# Nanobody mutations against a DUF1858 domain-containing protein

The target is a DUF1858 domain-containing protein from Bacillota.

Target sequence: MAFSLDSKVKDILKNPEAAAVLDKYSPDASKNPQMKLVGGLTLRKLASFPQSAFLKPHLEELEKELQAIE

Starting nanobody, numbered sequentially along its chain: QWQLVESGGGLVQAGGSLRLSCTASGFTVSTYDMGWYRQTAGNEREWVAFILSDGGTYYADSVKGRFTISRDNAKNTVYLQMNSLKPEDTAVYYCATITISGRSLAGITFYWGQGTPVTVSS

Predicted complex (target, then binder):
């Protein structure tokens, strides 16, 4: 498996398939240029931000889809 | 109006320490996610550390174990304690708030301070 919640956001954004999975649960996330500035965080850490609480119900599904890539 | 003012930068020898301060006005630092970034000429801003509104702290791998982010709510100030400084830590250091609106990471935005320069000589 190429991706998980422990992948860095920058690595997810570089791969079109992984970016599309992220965009499914966080619409248009890959289109925001400010995402580069959190690229050094893992997706798990970014999802732990209090303002990212909207992602928490979806994290199991999100990781499953990320792990299925490749 | 929101304002972030960084201070505490300067020239220091390798192995030394500095403490940066970021004092906020117009909002309360403890209710926002706050961070430090740094930038060298010709490069993009690099994440250094976050302190989240819930108190969680996170560090870039390059500074983990050497830098500590903290806050003092009575002074409305976020600190970056930088120990065991290396020449590669030379940069302009920026304080920022991070907000996420609209129930998507597409809503990430940053509000920046003016920056404080740090030079670490060998």
């Amino acid at each position: 498996m190429a991706f998980s919640l422990d992948s860095k956001v920058k690595d997810i954004l570089k791969n079109p398939e992984a970016a599309a999975v992220l965009d499914k649960y966080s619409p248009d996330a890959s289109k925001n240029p400010q995402m580069k500035l959190v690229g050094g965080l893992t997706l798990r850490k970014l999802a732990s931000f209090p303002q990212s609480a909207f992602l928490k119900p979806h994290l199991e599904e999100l990781e499953k889809e990320l792990q299925a890539i490749e | 109006q929101w304002q972030l003012v960084e201070s505490g930068g300067g020239l220091v020898q390798a192995g030394g320490s500095l403490r940066l301060s970021c004092t906020a006005s117009g909002f309360t630092v403890s209710t926002y996610d706050m961070g430090w970034y740094r930038q060298t000429a010709g490069n993009e801003r690099e994440w250094v550390a976050f302190i989240l509104s819930d108190g969680g702290t996170y560090y870039a791998d390059s500074v983990k174990g050497r830098f500590t982010i903290s806050r003092d709510n009575a002074k409305n100030t976020v600190y970056l304690q930088m120990n065991s400084l290396k020449p590669e830590d030379t940069a302009v250091y920026y304080c920022a708030t991070i907000t996420i609106s609209g129930r998507s990471l597409a809503g990430i935005t940053f509000y920046w301070g003016q920056g404080t320069p740090v030079t670490v000589s060998s």

Every structure and binding outcome here comes from computation, and none from experiment.

## CDR3 and the target surface around Q51 and F54

Q: With the starting nanobody as the template, what does I100->L in CDR3 do?

A: The modelled interaction gets far weaker. Like isoleucine, leucine rests against Q51 in a target loop and makes a backbone hydrogen bond to it. The contacts do not explain the loss, although isoleucine's branch next to the backbone may help shape CDR3.

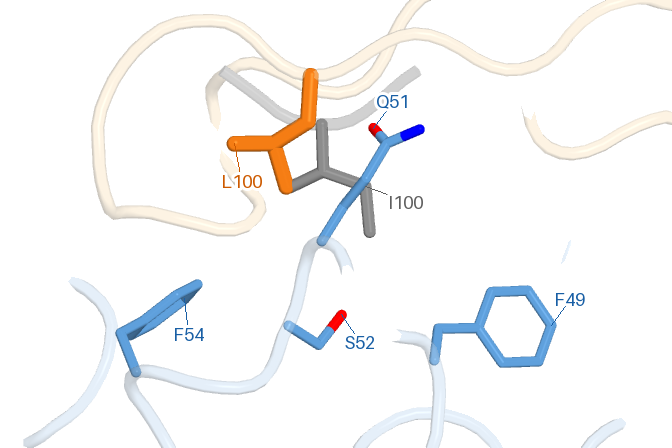
I100->L, with the old side chain in gray, the new one in orange and target F49, Q51, S52 and F54 in blue. These views use one predicted model apiece and draw its polar contacts as dashes; some don't hold up in repeat predictions, and the text doesn't count them.

Q: How does a polar ring fare at the same position, in I100->H?

A: This mutant also has a much weaker modelled interaction. H100 keeps both contacts with target Q51, and binder L105 gains target A29. However, binder D33 and I98 lose their hydrogen bonds to Q51, and binder D61 loses its salt bridge with target K8, suggesting a disturbance well beyond the mutation.

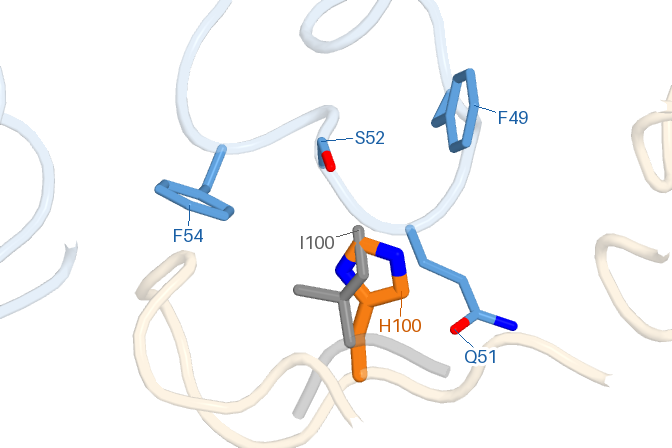
I100->H beside target F49, Q51, S52 and F54.

Q: What about a nonpolar ring, I100->F?

A: The modelled interaction weakens sharply, so I100 stays. F100 touches target F49 and Q51, but the hydrogen bonds to Q51 from binder positions 33, 98 and 100 all disappear. Together, the three replacements suggest that isoleucine's particular shape matters more than hydrophobicity alone.

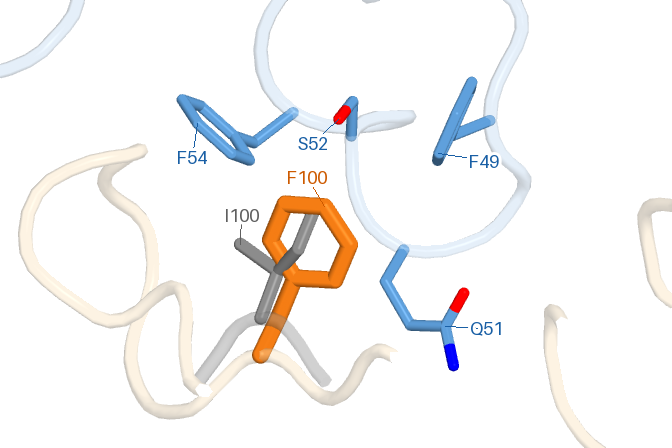
I100->F with target F49, Q51, S52 and F54.

Q: What follows from removing a CDR3 side chain with R103->G?

A: The modelled interaction gets stronger, and this mutant becomes the template. Arginine lies against target F54, whereas glycine hardly reaches it, and binder I98 now meets target F49. Glycine may let the loop turn more easily, or it may help to remove a charge from beside a hydrophobic surface.

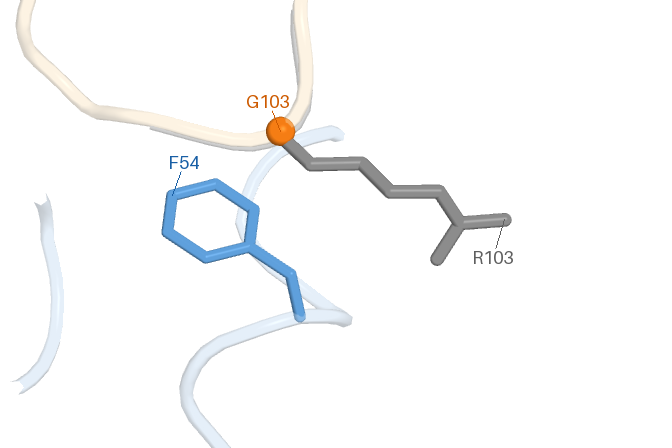
R103->G next to target F54.

Q: What happens when CDR3 takes L105->K/I108->L?

A: The result is a far weaker modelled interaction, with no reliable placement of the nanobody. In the template, L105 sits among target S26, M35, L46, F54 and L55, while I108 makes a backbone hydrogen bond to target N32. Burying lysine's charge in that mostly nonpolar pocket is a plausible cause, but the two mutations are not tested separately.

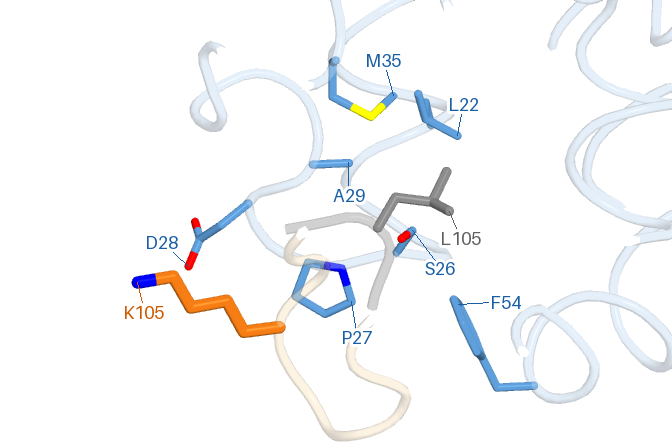
L105->K laid onto the earlier design's pose, with target L22, S26, A29, M35 and F54.

## CDR2 and CDR3 beside the target's loops

Q: Does T99->L in CDR3 make a difference?

A: The modelled interaction stays about the same, and the template keeps T99. Threonine and leucine both only graze target Q51, so the extra hydrophobic surface probably has little to cover.

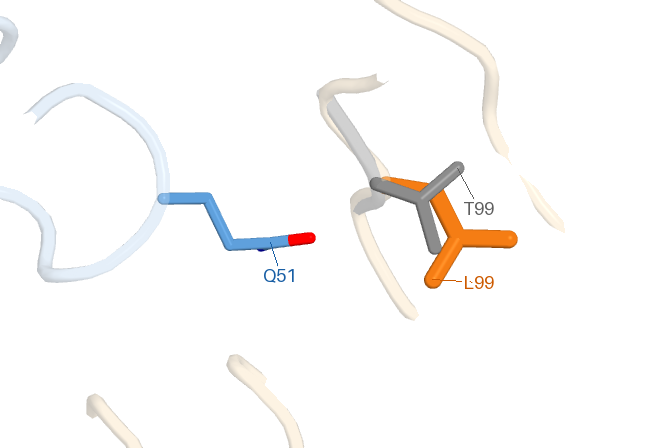
T99->L near target Q51.

Q: How does the CDR3 pair T99->N/A106->K compare with the template?

A: Its modelled interaction is much weaker. Position 99 still only brushes target Q51. K106 keeps alanine's contact with target D28 and backbone hydrogen bond to target N32, and adds a salt bridge with D28. Binder L105 gains target L22 and A29, while binder S104 loses its hydrogen bond to the backbone of target P27. These mostly added contacts do not explain the drop, and neither mutation can be singled out. A new salt bridge does not guarantee a better design.

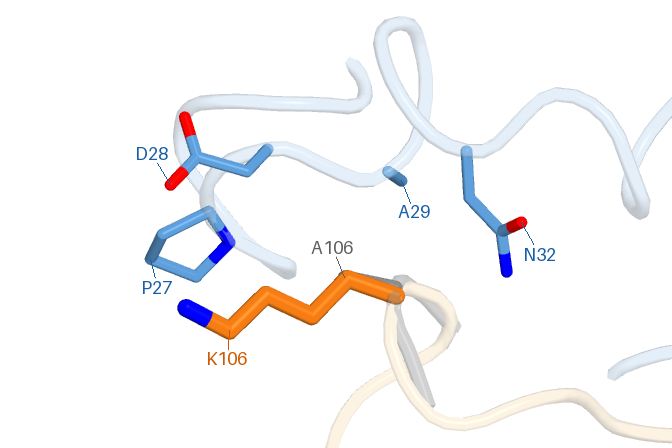
A106->K with target P27, D28, A29 and N32.

Q: In CDR2, what is the effect of S53->I?

A: There is little change in the modelled interaction, so S53 stays. Neither side chain makes more than glancing contact with target P50, which probably explains the tolerance. Binder I98 loses its contact with target F49 at no evident cost.

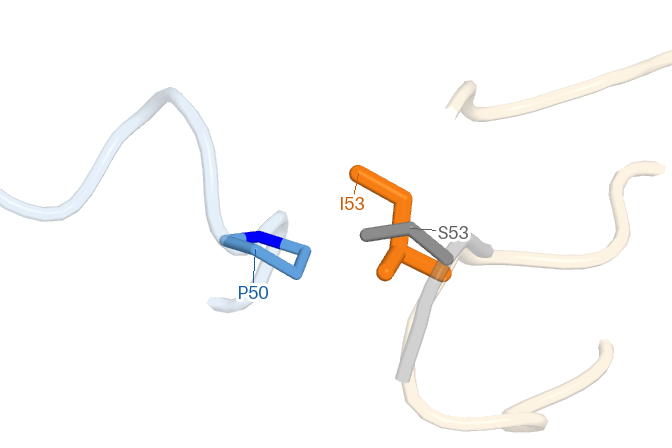
S53->I near target P50.

## The target's helices and hydrophobic side chains

Q: What does I98->L/L105->F do in CDR3?

A: It strengthens the modelled interaction, and both mutations join G103 in the template. L98 keeps the backbone hydrogen bond to target Q51 but gives up contact with target F49. F105 retains target M35, L46, F54 and L55 and adds L22, A29 and S52. It no longer packs against target S26, though its backbone hydrogen bonds to S26 and N32 persist.

Elsewhere, binder D33, S104 and F110 gain contacts with target F49, S26 and V38, respectively. The larger ring plausibly fills the pocket between the helices more completely, but the credit belongs to the pair.

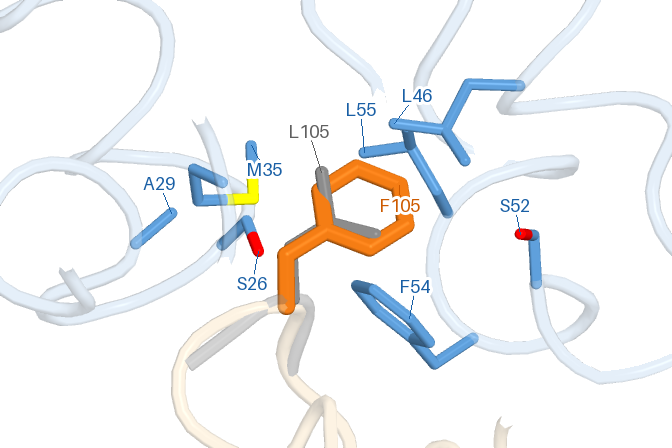
L105->F among target S26, A29, M35, L46, S52, F54 and L55.

Q: How does this template respond to F105->N?

A: The modelled interaction becomes far weaker, and no dependable bound arrangement emerges. A small polar amide replaces a ring that touches seven target residues, most of them nonpolar. As a single mutation, this is the clearest evidence that the pocket favors a sizeable hydrophobic side chain.

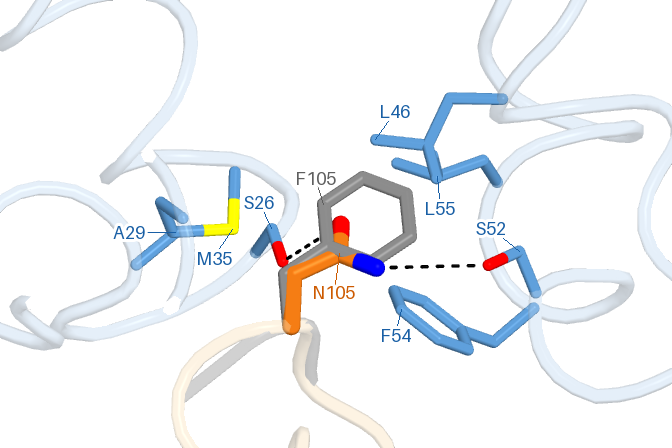
F105->N with target S26, A29, M35, L46, S52, F54 and L55.

Q: What comes of changing CDR1 and CDR3 together with D33->Y/F110->V?

A: A large weakening of the modelled interaction follows. Y33 keeps target F49 and adds L41, while V110 keeps target Q34 and L37 but loses V38. Binder W47, F50 and L52 also lose contact with target L41, F49 and P50, respectively. Tyrosine may crowd its neighbors, valine may be too short to cover the helix, or both may contribute.

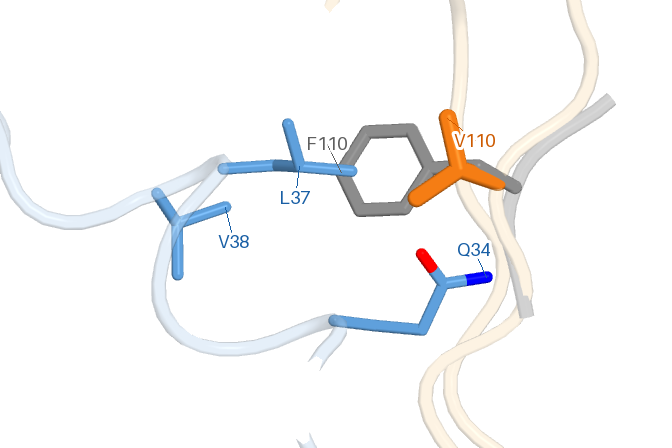
F110->V beside target Q34, L37 and V38.

## CDR3 around target N32, and the flank of CDR2

Q: What does a larger nonpolar side chain do in A106->L?

A: The modelled interaction is essentially unchanged, and A106 stays. Leucine preserves the contact with target D28 and the backbone hydrogen bond to N32, and also leans on target K31 and N32. Binder S104 gains target P27, and binder F105 gains target S26. Leucine's partners are polar loop residues, which probably offer little reward for hydrophobic bulk.

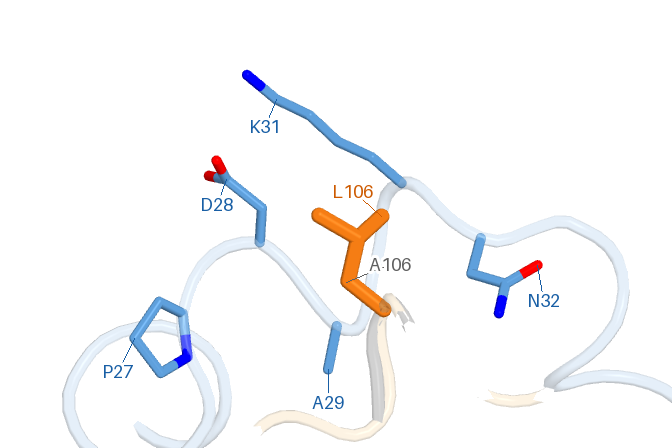
A106->L with target P27, D28, A29, K31 and N32.

Q: Two residues along CDR3, how does I108->W fare?

A: It makes the modelled interaction much weaker. Tryptophan keeps the backbone hydrogen bond to target N32 and newly reaches target L46 and F49, while binder F105 gains target S26. In exchange, binder D33, S104 and F110 stop packing against target F49, S26 and V38, respectively. The bulky ring may make its own contacts by displacing better ones.

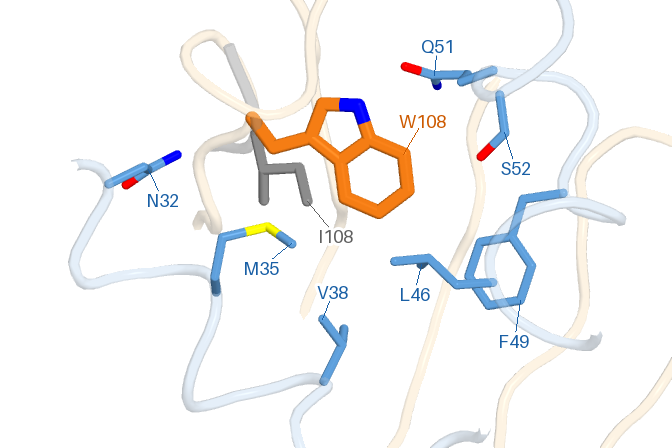
I108->W among target N32, M35, V38, L46, F49, Q51 and S52.

Q: Back in CDR2, what happens with T57->I?

A: The modelled interaction grows stronger, and I57 enters the template. Neither threonine nor isoleucine holds a lasting contact with the target, but neighboring binder Y58 now lies against target F49. The benefit is presumably indirect, perhaps from better positioning of that tyrosine.

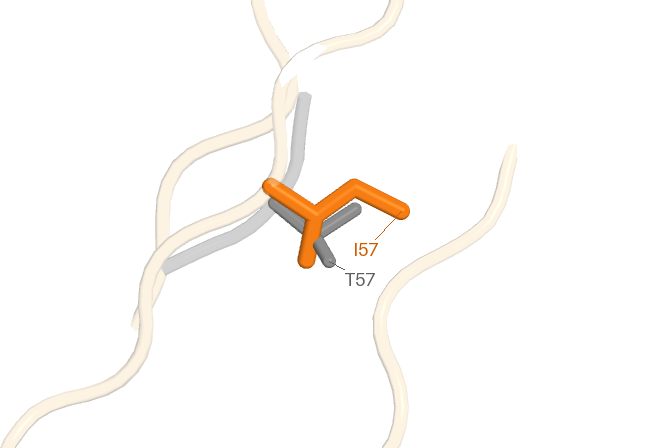
T57->I, with no target residue close enough to be drawn.

Q: Does A106->H in CDR3 change anything?

A: The modelled interaction holds roughly level, so alanine remains. Histidine makes the same contact with target D28 and the same backbone hydrogen bond to target N32. As with leucine, this suggests some freedom in the side chain, though the lysine-containing pair cautions against assuming that anything fits.

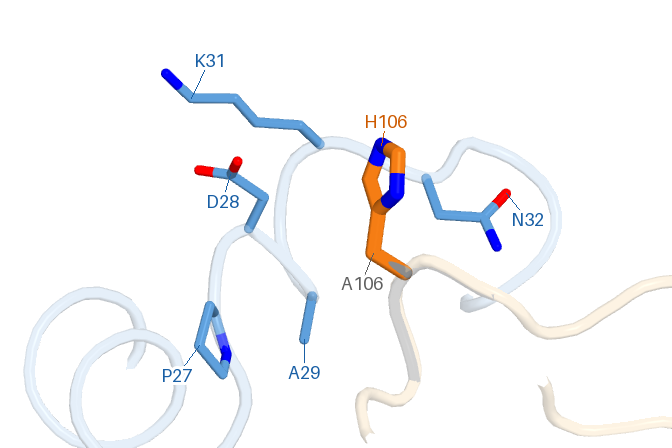
A106->H beside target P27, D28, A29, K31 and N32.

## CDR3 and the target loop at S26

Q: What is the outcome of F105->L/I108->W?

A: This mutant's modelled interaction is far weaker than the template's. L105 keeps its backbone hydrogen bonds and touches target S26, but loses target L22, S52 and L55. W108 adds target V38, L46 and F49. Binder L98 replaces D33 against target F49, and binder S104 loses two hydrogen bonds to target S26. Since I108->W alone is harmful in an earlier template, this pair cannot show how much the ring at 105 contributes.

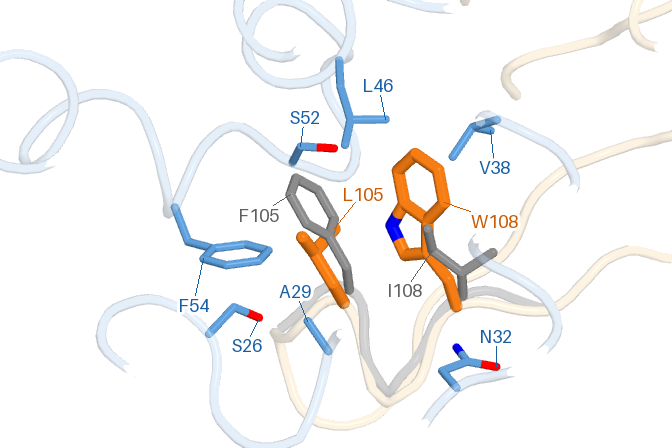
F105->L/I108->W with target S26, A29, N32, V38, L46, S52 and F54.

Q: What does enlarging two adjacent CDR3 residues, G103->Y/S104->L, do?

A: The modelled interaction weakens greatly, and the template is kept. G103 skims target P27 and F54, while tyrosine skims only P27. L104 rests against target S26 and F54 but lacks serine's hydrogen bonds to S26 and to the backbone of S26 and P27. Binder F105 gains target S26, and binder D33 loses target F49. Losing serine's hydroxyl or glycine's flexibility could each be responsible.

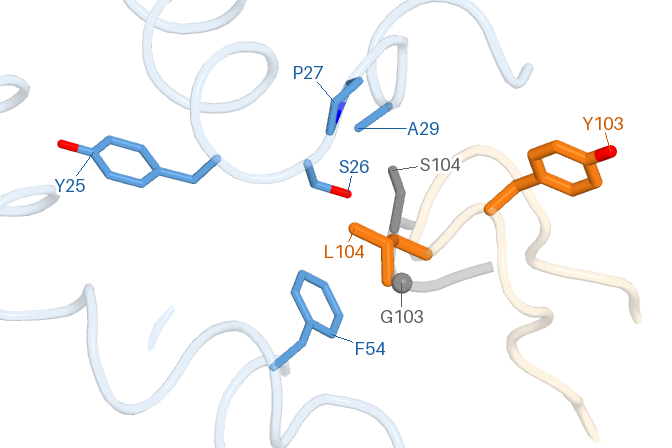
G103->Y/S104->L near target Y25, S26, P27, A29 and F54.

## The whole interface

The best design carries T57->I/I98->L/R103->G/L105->F. Its modelled interaction is far stronger than the starting nanobody's, and its interface is predicted with confidence.

Final sequence: QWQLVESGGGLVQAGGSLRLSCTASGFTVSTYDMGWYRQTAGNEREWVAFILSDGGIYYADSVKGRFTISRDNAKNTVYLQMNSLKPEDTAVYYCATLTISGGSFAGITFYWGQGTPVTVSS

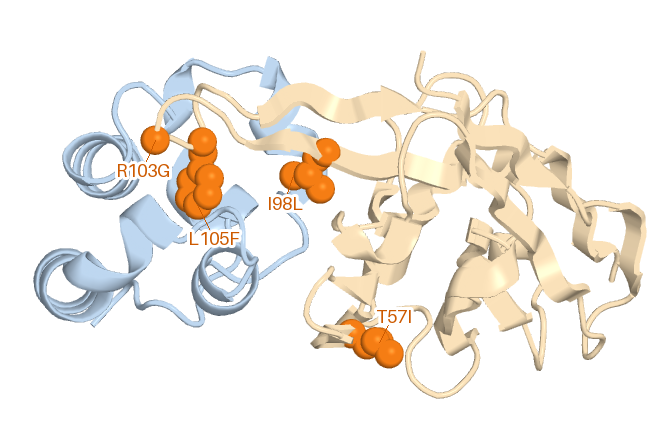
The final complex, with the target in pale blue, the binder in pale orange and the side chains that differ from the start as orange spheres.

The predictions favor a large hydrophobic side chain at binder position 105, phenylalanine in the best design, in the pocket lined by target L22, A29, M35, L46, F54 and L55. Around it, CDR3 forms backbone hydrogen bonds to target S26, N32 and Q51. The favored loop has isoleucine at 100 and 108, glycine at 103 and a hydrogen-bonding serine at 104, with leucine at 98 accompanying F105.

Aromatic and other nonpolar residues cover a second surface. Binder Y37, F110 and W112 meet target L37, while binder W47, F50, L52 and Y58 cover the patch of target L41, F49 and P50, although most of these positions are untested. Isoleucine is favored at binder position 57 despite having no steady target contact, and positions 53, 99 and 106 tolerate the single replacements tried without gain.

The predictions argue against polar or charged residues at 105, leucine or rings at 100, and tryptophan at 108. They also disfavor T99->N/A106->K, D33->Y/F110->V and G103->Y/S104->L as pairs. Overall, they favor filling the hydrophobic pocket while preserving the hydrogen bonds and packing around it.